# Mutations in an antibody Fv modelled against a DUF1488 protein

The starting design was an antibody Fv set against a DUF1488 domain-containing protein from Burkholderiales.

Target sequence: MEISFPNLVMPKVTAMGTISFQTLVDGEYIWCEISCEALRDHFGAHSMDGNDLLYSFHMSKEEILQTARNYLELNGGRPVLLMAVNFK

Starting Fv: VH: QVQLKESGPGLVAPSQSLSITCTVSGFSLTDYTVHWVRQPPGKGLEWLGVIDAFGRTAYNSALMSRLSINRDNSKSQVFLKLNSLQTDDTAIYYCAREDHRINFYPDYWGQGTLVTVSA VL: DIQMTQSPASLSASVGETVTITCRASENIYIWLAWYQHKQGKSPQLLVYNANNLAEGVPSRFSGSGSGTQFSLKINSLQPEDFGSYYCQHVWDSPYTFGGGTKLEIK

Computed backbone of the complex, before any changes:
């Protein structure tokens, strides 16, 4: 399974209050997400404000993306929603 | 080969509920977000809400007290329900899917189904 | 809710002219704006996403620009098939509201 995280499209706050980020799995684009709770509990977000969430995402991007990669490998390459429980 | 098709009741009386079914093919609902959009006659497009790959929903705040979106993944169907109908709920109703290279924007649209709310 | 103010509401132009349609957001939506073409009897068609990216199959005479609160769709060298309605939509924060639309008539 070939997994990468293209950086051509800015991560975005979704209608659900998560941060969505572009992912490429075996040549197909998918979008994975991280919850606001995960960003607040583990990555220093101070509020539910979209700019705060985006900042915390960018500051911890490497760890977040590696965790997403691990779950993508386990679930067969389907979209992943990272929750607070998926870290530590 | 992505296809979406809306199926609705055509004519409905005020105060009743509207149910529209979006039947999809060529993709799994567990992989994509589906949007609902409507257009009243002679007016612009109005975003109604979404159901995402995880089954979570978000709604237009003006309608959220009357609106629900659900799905049945095994039947490849998304359902729109709008309660307490008024005549200004007359519109063409569309379902649409995002494209993963683009995301967030409805890109693959159904043909639409006209629903008329009239006594 | 973020309001999208689209102008003009209607526009008449001749084949070969260049037209510009504008959309203003009531709040910063960064780049999270799309333009759609909607012809009567057809489904809407995505033209531009993320403010300035052409959707697949859209002619290069279409272009989008802007960021923040001010956005434009430009159509160079209008063709007969370009008549219809045009809508902007933001997808920054829920609800994902559309602009009021611009009806483009070819004369």
């Amino acid at each position: 399974m070939e997994i990468s995280f293209p950086n051509l499209v800015m991560p975005k706050v979704t209608a659900m209050g998560t941060i969505s980020f572009q992912t490429l799995v075996d040549g197909e684009y998918i979008w994975c997400e991280i919850s606001c709770e995960a960003l607040r509990d583990h990555f220093g977000a101070h509020s539910m404000d979209g700019n705060d969430l985006l900042y915390s995402f960018h500051m911890s991007k490497e760890e977040i993306l590696q965790t997403a990669r691990n779950y993508l490998e386990l679930n067969g390459g389907r979209p992943v929603l990272l929750m607070a429980v998926n870290f530590k | 080969q992505v296809q979406l098709k809306e199926s609705g009741p055509g004519l409905v009386a005020p105060s009743q509920s509207l149910s529209i079914t979006c039947t999809v093919s060529g993709f799994s609902l567990t992989d994509y977000t589906v949007h609902w959009v409507r257009q009243p006659p002679g007016k612009g497009l109005e975003w109604l809400g979404v159901i995402d790959a995880f089954g979570r929903t978000a709604y237009n705040s003006a309608l959220m007290s009357r609106l629900s979106i659900n799905r049945d993944n095994s039947k490849s169907q998304v359902f729109l329900k709008l309660n307490s109908l008024q005549t200004d709920d007359t519109a063409i109703y569309y379902c649409a899917r995002e494209d993963h290279r683009i995301n967030f924007y409805p890109d693959y649209w159904g043909q639409g189904t006209l629903v008329t709310v009239s006594a | 809710d973020i309001q999208m103010t689209q102008s003009p509401a209607s526009l008449s132009a001749s084949v070969g002219e260049t037209v510009t349609i504008t959309c203003r957001a009531s709040e910063n939506i960064y780049i999270w704006l799309a333009w759609y073409q909607h012809k009567q009897g057809k489904s809407p068609q995505l033209l531009v996403y993320n403010a300035n990216n052409l959707a697949e199959g859209v002619p290069s005479r279409f272009s989008g620009s802007g960021s923040g609160t001010q956005f434009s769709l430009k159509i160079n060298s209008l063709q007969p098939e370009d008549f219809g309605s045009y809508y902007c939509q933001h997808v920054w924060d829920s609800p994902y509201t559309f602009g009021g639309g611009t009806k483009l008539e070819i004369k």

Residues were numbered sequentially along each chain. In CDR-H3, heavy-chain H100, R101, N103 and F104 covered the target strand from Y29 to W31 and nearby K12 and S20. In CDR-H2, heavy-chain F54 lay on target P79, V80 and L81, and heavy-chain R56 formed a salt bridge with target E33. Light-chain W32, V91, W92 and Y96 surrounded target K12.

All structures and binding outcomes came from computational prediction, and none was measured experimentally. Each round was compared with the parent sequence, the best design up to that point.

## Round 1: heavy-chain N103I

Heavy-chain N103I made predicted affinity much lower. The asparagine had rested against target W31, whereas the mutant could not be placed reliably on the target. A branched, nonpolar side chain may have fitted poorly in this part of CDR-H3.

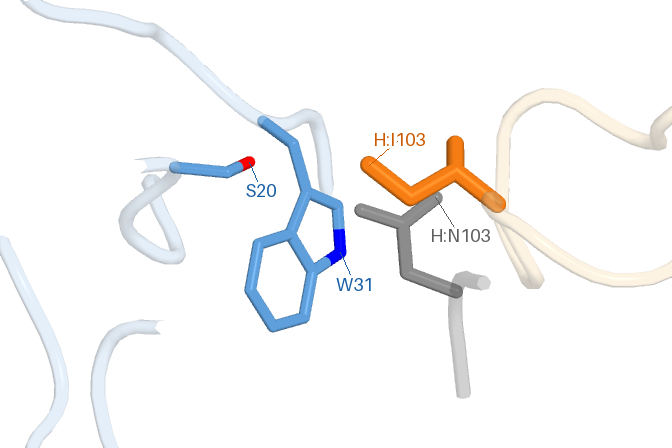
Heavy-chain N103I near target S20 and W31, with the old side chain gray, the new one orange and target residues blue. The close-ups each come from a single predicted structure, whose polar contacts are dashed; the text goes by what most predictions agree on, which may be fewer bonds.

## Round 2: heavy-chain N103D and light-chain W92I

With heavy-chain N103D and light-chain W92I, the modelled interaction became far weaker. No dependable pose emerged. The first mutation charged a residue that had touched target W31, and the second removed a large ring from target L54. Either could have been responsible.

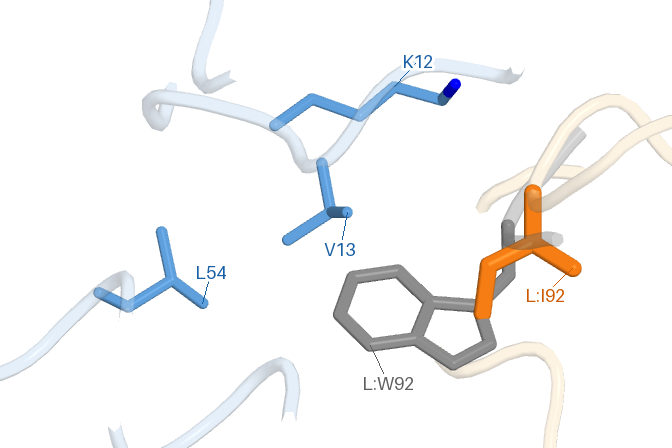
Light-chain W92I with target K12, V13 and L54.

## Round 3: heavy-chain A53L/H100R

Predicted affinity was much higher after heavy-chain A53L/H100R, which became the parent sequence. Leucine reached target P79, with which alanine had made no steady contact. Arginine kept histidine's packing on target Y29 and I30 and its backbone hydrogen bond to W31, but lost the bond to the Y29 backbone. The added nonpolar contact was a plausible source of the gain, although neither mutation was tested alone.

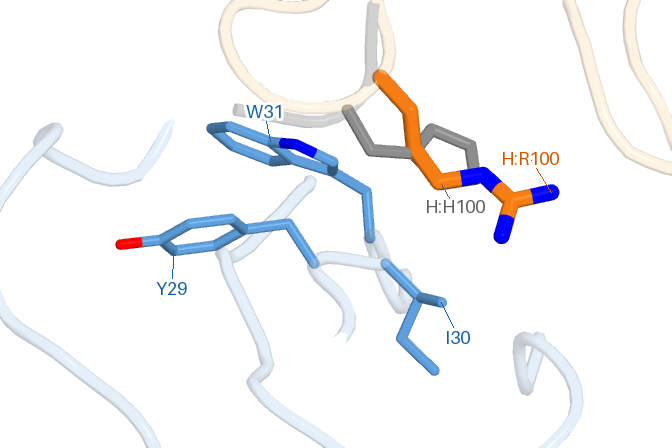
Heavy-chain H100R with target Y29, I30 and W31.

## Round 4: heavy-chain L53N/F104T

Heavy-chain L53N/F104T weakened the modelled interaction. Asparagine only grazed target P79, and threonine retained phenylalanine's contact with target K12 but not those with S20 and W31. Both mutations reduced hydrophobic coverage, the likely cost.

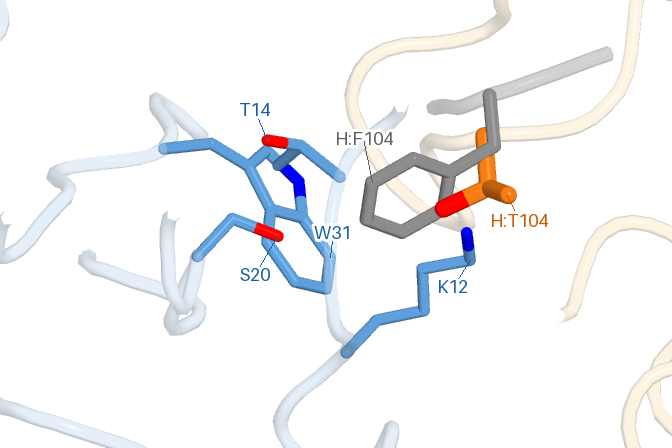
Heavy-chain F104T with target K12, T14, S20 and W31.

## Round 5: heavy-chain F54R

For heavy-chain F54R, predicted affinity was far lower. Phenylalanine had lain against target P79 and L81. Arginine kept the L81 contact and added a salt bridge to target E33 and a hydrogen bond to the P79 backbone, while heavy-chain R100 came away from target Y29 and I30. The new polar bonds apparently could not replace an aromatic ring on this nonpolar patch.

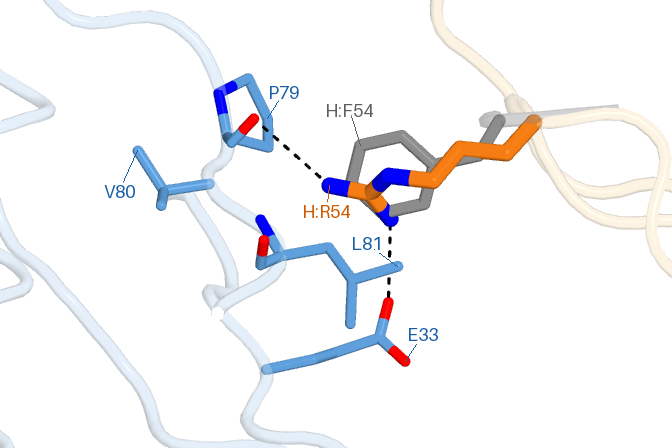
Heavy-chain F54R with target E33, P79, V80 and L81.

## Round 6: heavy-chain L53V and light-chain Y96F

Pairing heavy-chain L53V with light-chain Y96F produced a much weaker modelled interaction. Valine still touched target P79 and phenylalanine still touched target A15, but the tyrosine hydroxyl's hydrogen bond to the A15 backbone was gone. That loss offered the clearest explanation, though the shorter valine may have contributed.

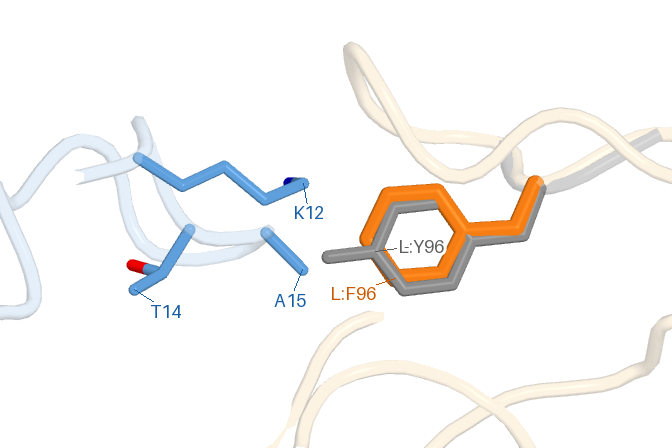
Light-chain Y96F with target K12, T14 and A15.

## Round 7: heavy-chain F54N/R101L

Heavy-chain F54N/R101L gave much lower predicted affinity. The bound arrangement became too uncertain to interpret. The mutations replaced both the ring on target P79 and L81 and the arginine on target Y29, and round 5 pointed toward the ring as a likely cause.

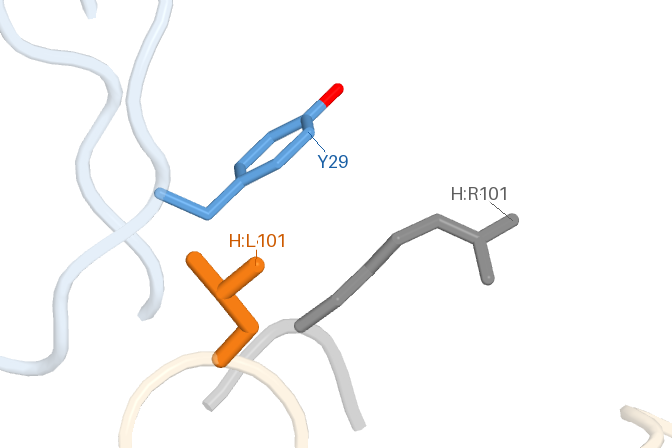
Heavy-chain R101L beside target Y29.

## Round 8: heavy-chain T57L/R101F

The modelled interaction was about as strong with heavy-chain T57L/R101F, and the parent sequence was retained. Leucine, like threonine, only brushed target M16. Phenylalanine kept arginine's contact with target Y29, reached L8 and V9, and hydrogen-bonded to Q22 through its backbone. Losses elsewhere, including the backbone bond from light-chain W92 to target K12, may have offset these additions.

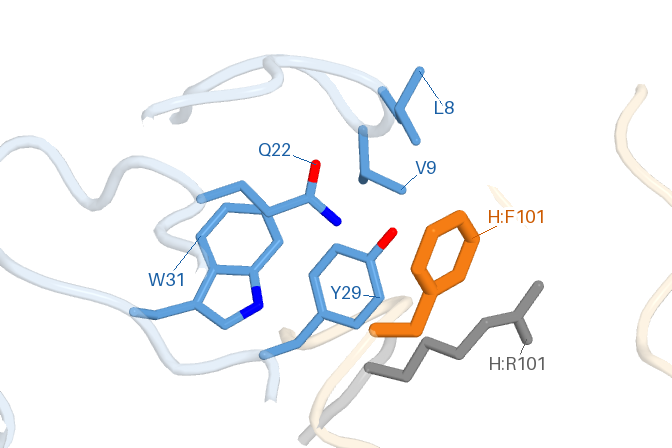
Heavy-chain R101F with target L8, V9, Q22, Y29 and W31.

## Round 9: heavy-chain D31E/F54L

Heavy-chain D31E/F54L left predicted affinity far lower. No trustworthy complex was obtained. The aspartate had been only marginally in contact with target R78, so suspicion fell mainly on exchanging the ring over target P79 and L81 for leucine.

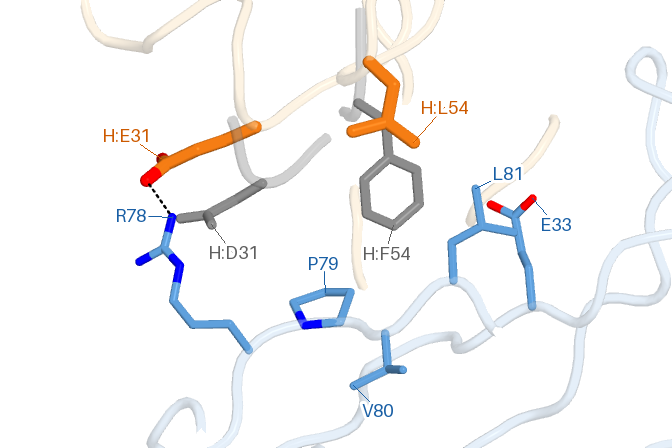
Heavy-chain D31E/F54L with target E33, R78, P79, V80 and L81.

## Round 10: heavy-chain F54I

On its own, heavy-chain F54I greatly weakened the modelled interaction. The Fv again lacked a well-defined position. Since isoleucine is also hydrophobic, the surface at target P79 and L81 seemed to require the size or flat shape of phenylalanine.

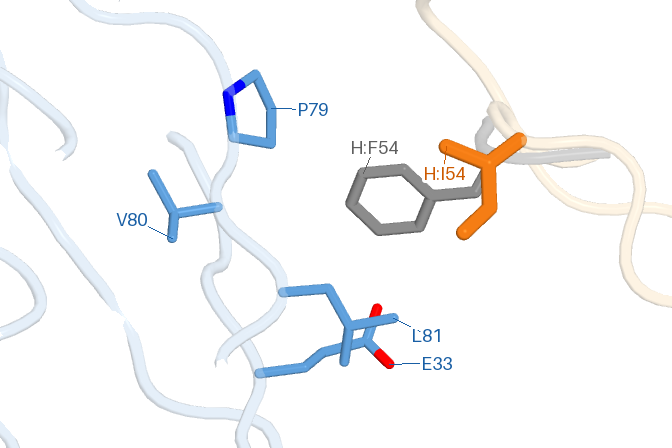
Heavy-chain F54I with target E33, P79, V80 and L81.

## Round 11: light-chain W32Q

Predicted affinity was much lower with light-chain W32Q. Tryptophan had spanned target V9, M10 and K12, whereas glutamine reached only K12. Light-chain V91 also lost its packing on that lysine, and light-chain W92 its backbone bond to it, suggesting that the indole supported neighbouring contacts.

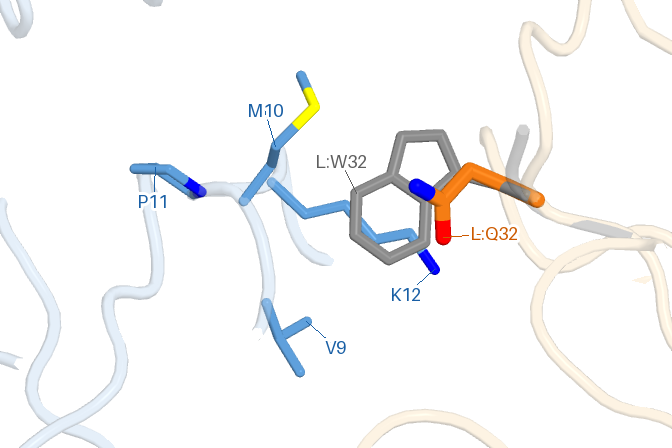
Light-chain W32Q with target V9, M10, P11 and K12.

## Round 12: heavy-chain I102L/N103G

Heavy-chain I102L/N103G yielded a weaker modelled interaction. Leucine stayed peripheral, as isoleucine had been, and glycine gave up most of asparagine's contact with target W31. Light-chain contacts with target K12 also loosened. Lost packing or a more flexible CDR-H3 could have accounted for the decline.

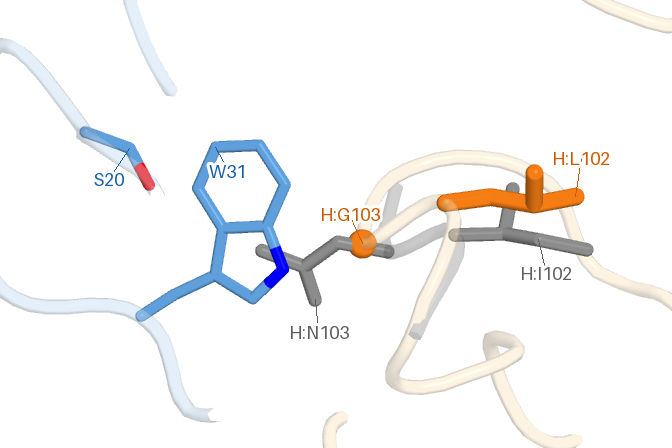
Heavy-chain I102L/N103G with target S20 and W31.

## Round 13: heavy-chain R101A and light-chain N52D

Heavy-chain R101A with light-chain N52D gave higher predicted affinity, and both entered the parent sequence. Alanine still touched target Y29 and took over the backbone hydrogen bond to target W31 from heavy-chain R100. Light-chain position 52 had no steady target contact before or after. The loop may have settled differently against the strand, but the contacts did not clearly explain the gain.

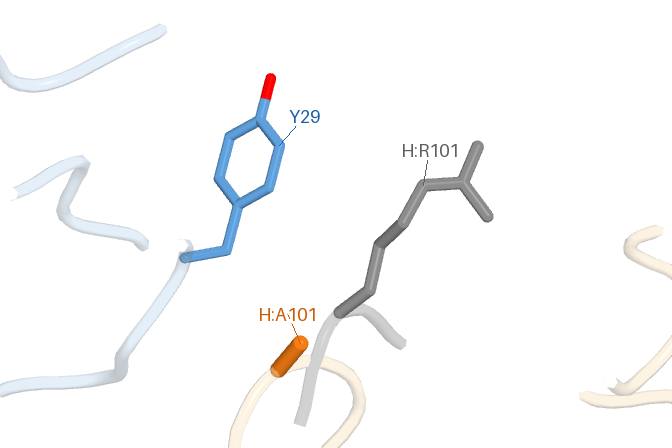
Heavy-chain R101A beside target Y29.

## Round 14: heavy-chain R56L/T57F

After heavy-chain R56L/T57F, predicted affinity was essentially unchanged, so neither mutation was kept. Leucine preserved arginine's packing on target M16 and L81 without the salt bridge to E33, and position 57 remained at the fringe of M16. The salt bridge appeared dispensable, perhaps because heavy-chain F54 gained contact with target E33, P79 and V80.

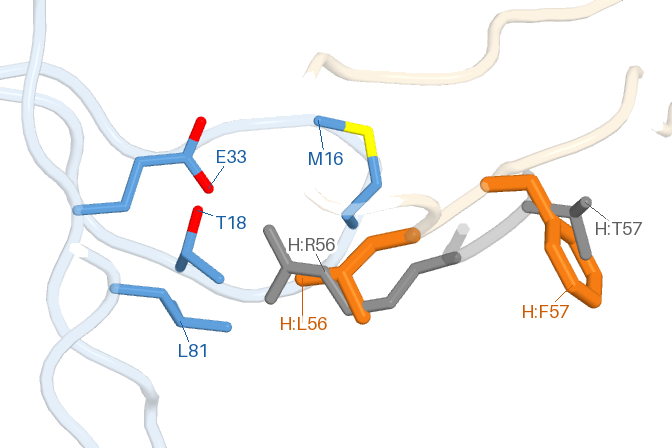
Heavy-chain R56L/T57F with target M16, T18, E33 and L81.

## Round 15: light-chain D93G

Light-chain D93G strengthened the modelled interaction and was carried forward. Aspartate had made no lasting target contact, whereas glycine formed a backbone-to-backbone hydrogen bond with target V13. Light-chain Y96 also regained a hydrogen bond to target K12. Glycine's conformational freedom probably let CDR-L3 fit the target strand more closely.

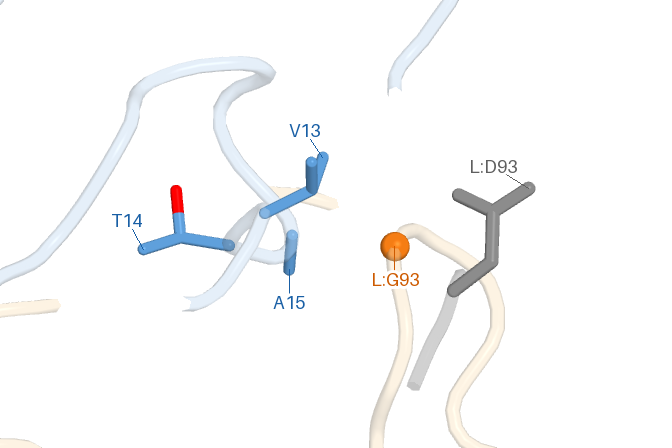
Light-chain D93G with target V13, T14 and A15.

## The resulting design and the target's preferences

The best design carried heavy-chain A53L/H100R/R101A and light-chain N52D/D93G. Its interface was modelled with confidence, and its predicted affinity was much higher than at the start.

Final Fv: VH: QVQLKESGPGLVAPSQSLSITCTVSGFSLTDYTVHWVRQPPGKGLEWLGVIDLFGRTAYNSALMSRLSINRDNSKSQVFLKLNSLQTDDTAIYYCAREDRAINFYPDYWGQGTLVTVSA VL: DIQMTQSPASLSASVGETVTITCRASENIYIWLAWYQHKQGKSPQLLVYNADNLAEGVPSRFSGSGSGTQFSLKINSLQPEDFGSYYCQHVWGSPYTFGGGTKLEIK

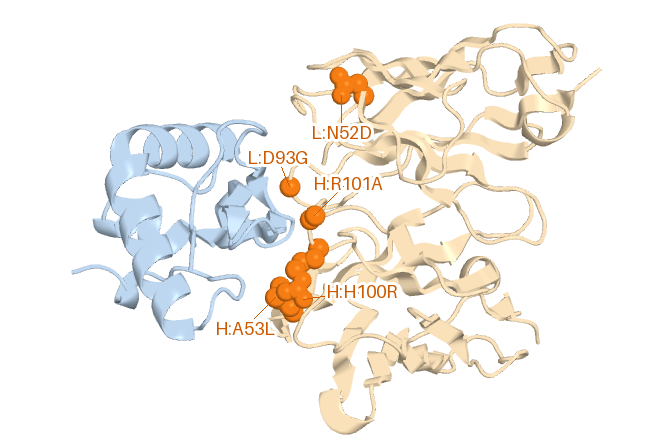
The final complex, with the target pale blue, the Fv pale orange and side chains that differ from the start as orange spheres.

The predictions favored aromatic side chains at heavy-chain F54, over target L81, and light-chain W32, over target V9, M10 and K12. Less directly, paired mutations supported heavy-chain F104 against target S20 and W31, heavy-chain L53 against target P79, and the hydroxyl of light-chain Y96 at the target A15 backbone. Beside target W31, heavy-chain N103 outperformed every variant that replaced it.

Backbone hydrogen bonds to the target strands also featured in the favored designs, with glycine at light-chain 93 meeting target V13 and alanine at heavy-chain 101 meeting target W31. Heavy-chain positions 56, 57 and 101 appeared relatively tolerant. The predictions argued against trading the interface rings for aliphatic or polar side chains, even where the exchange created a salt bridge.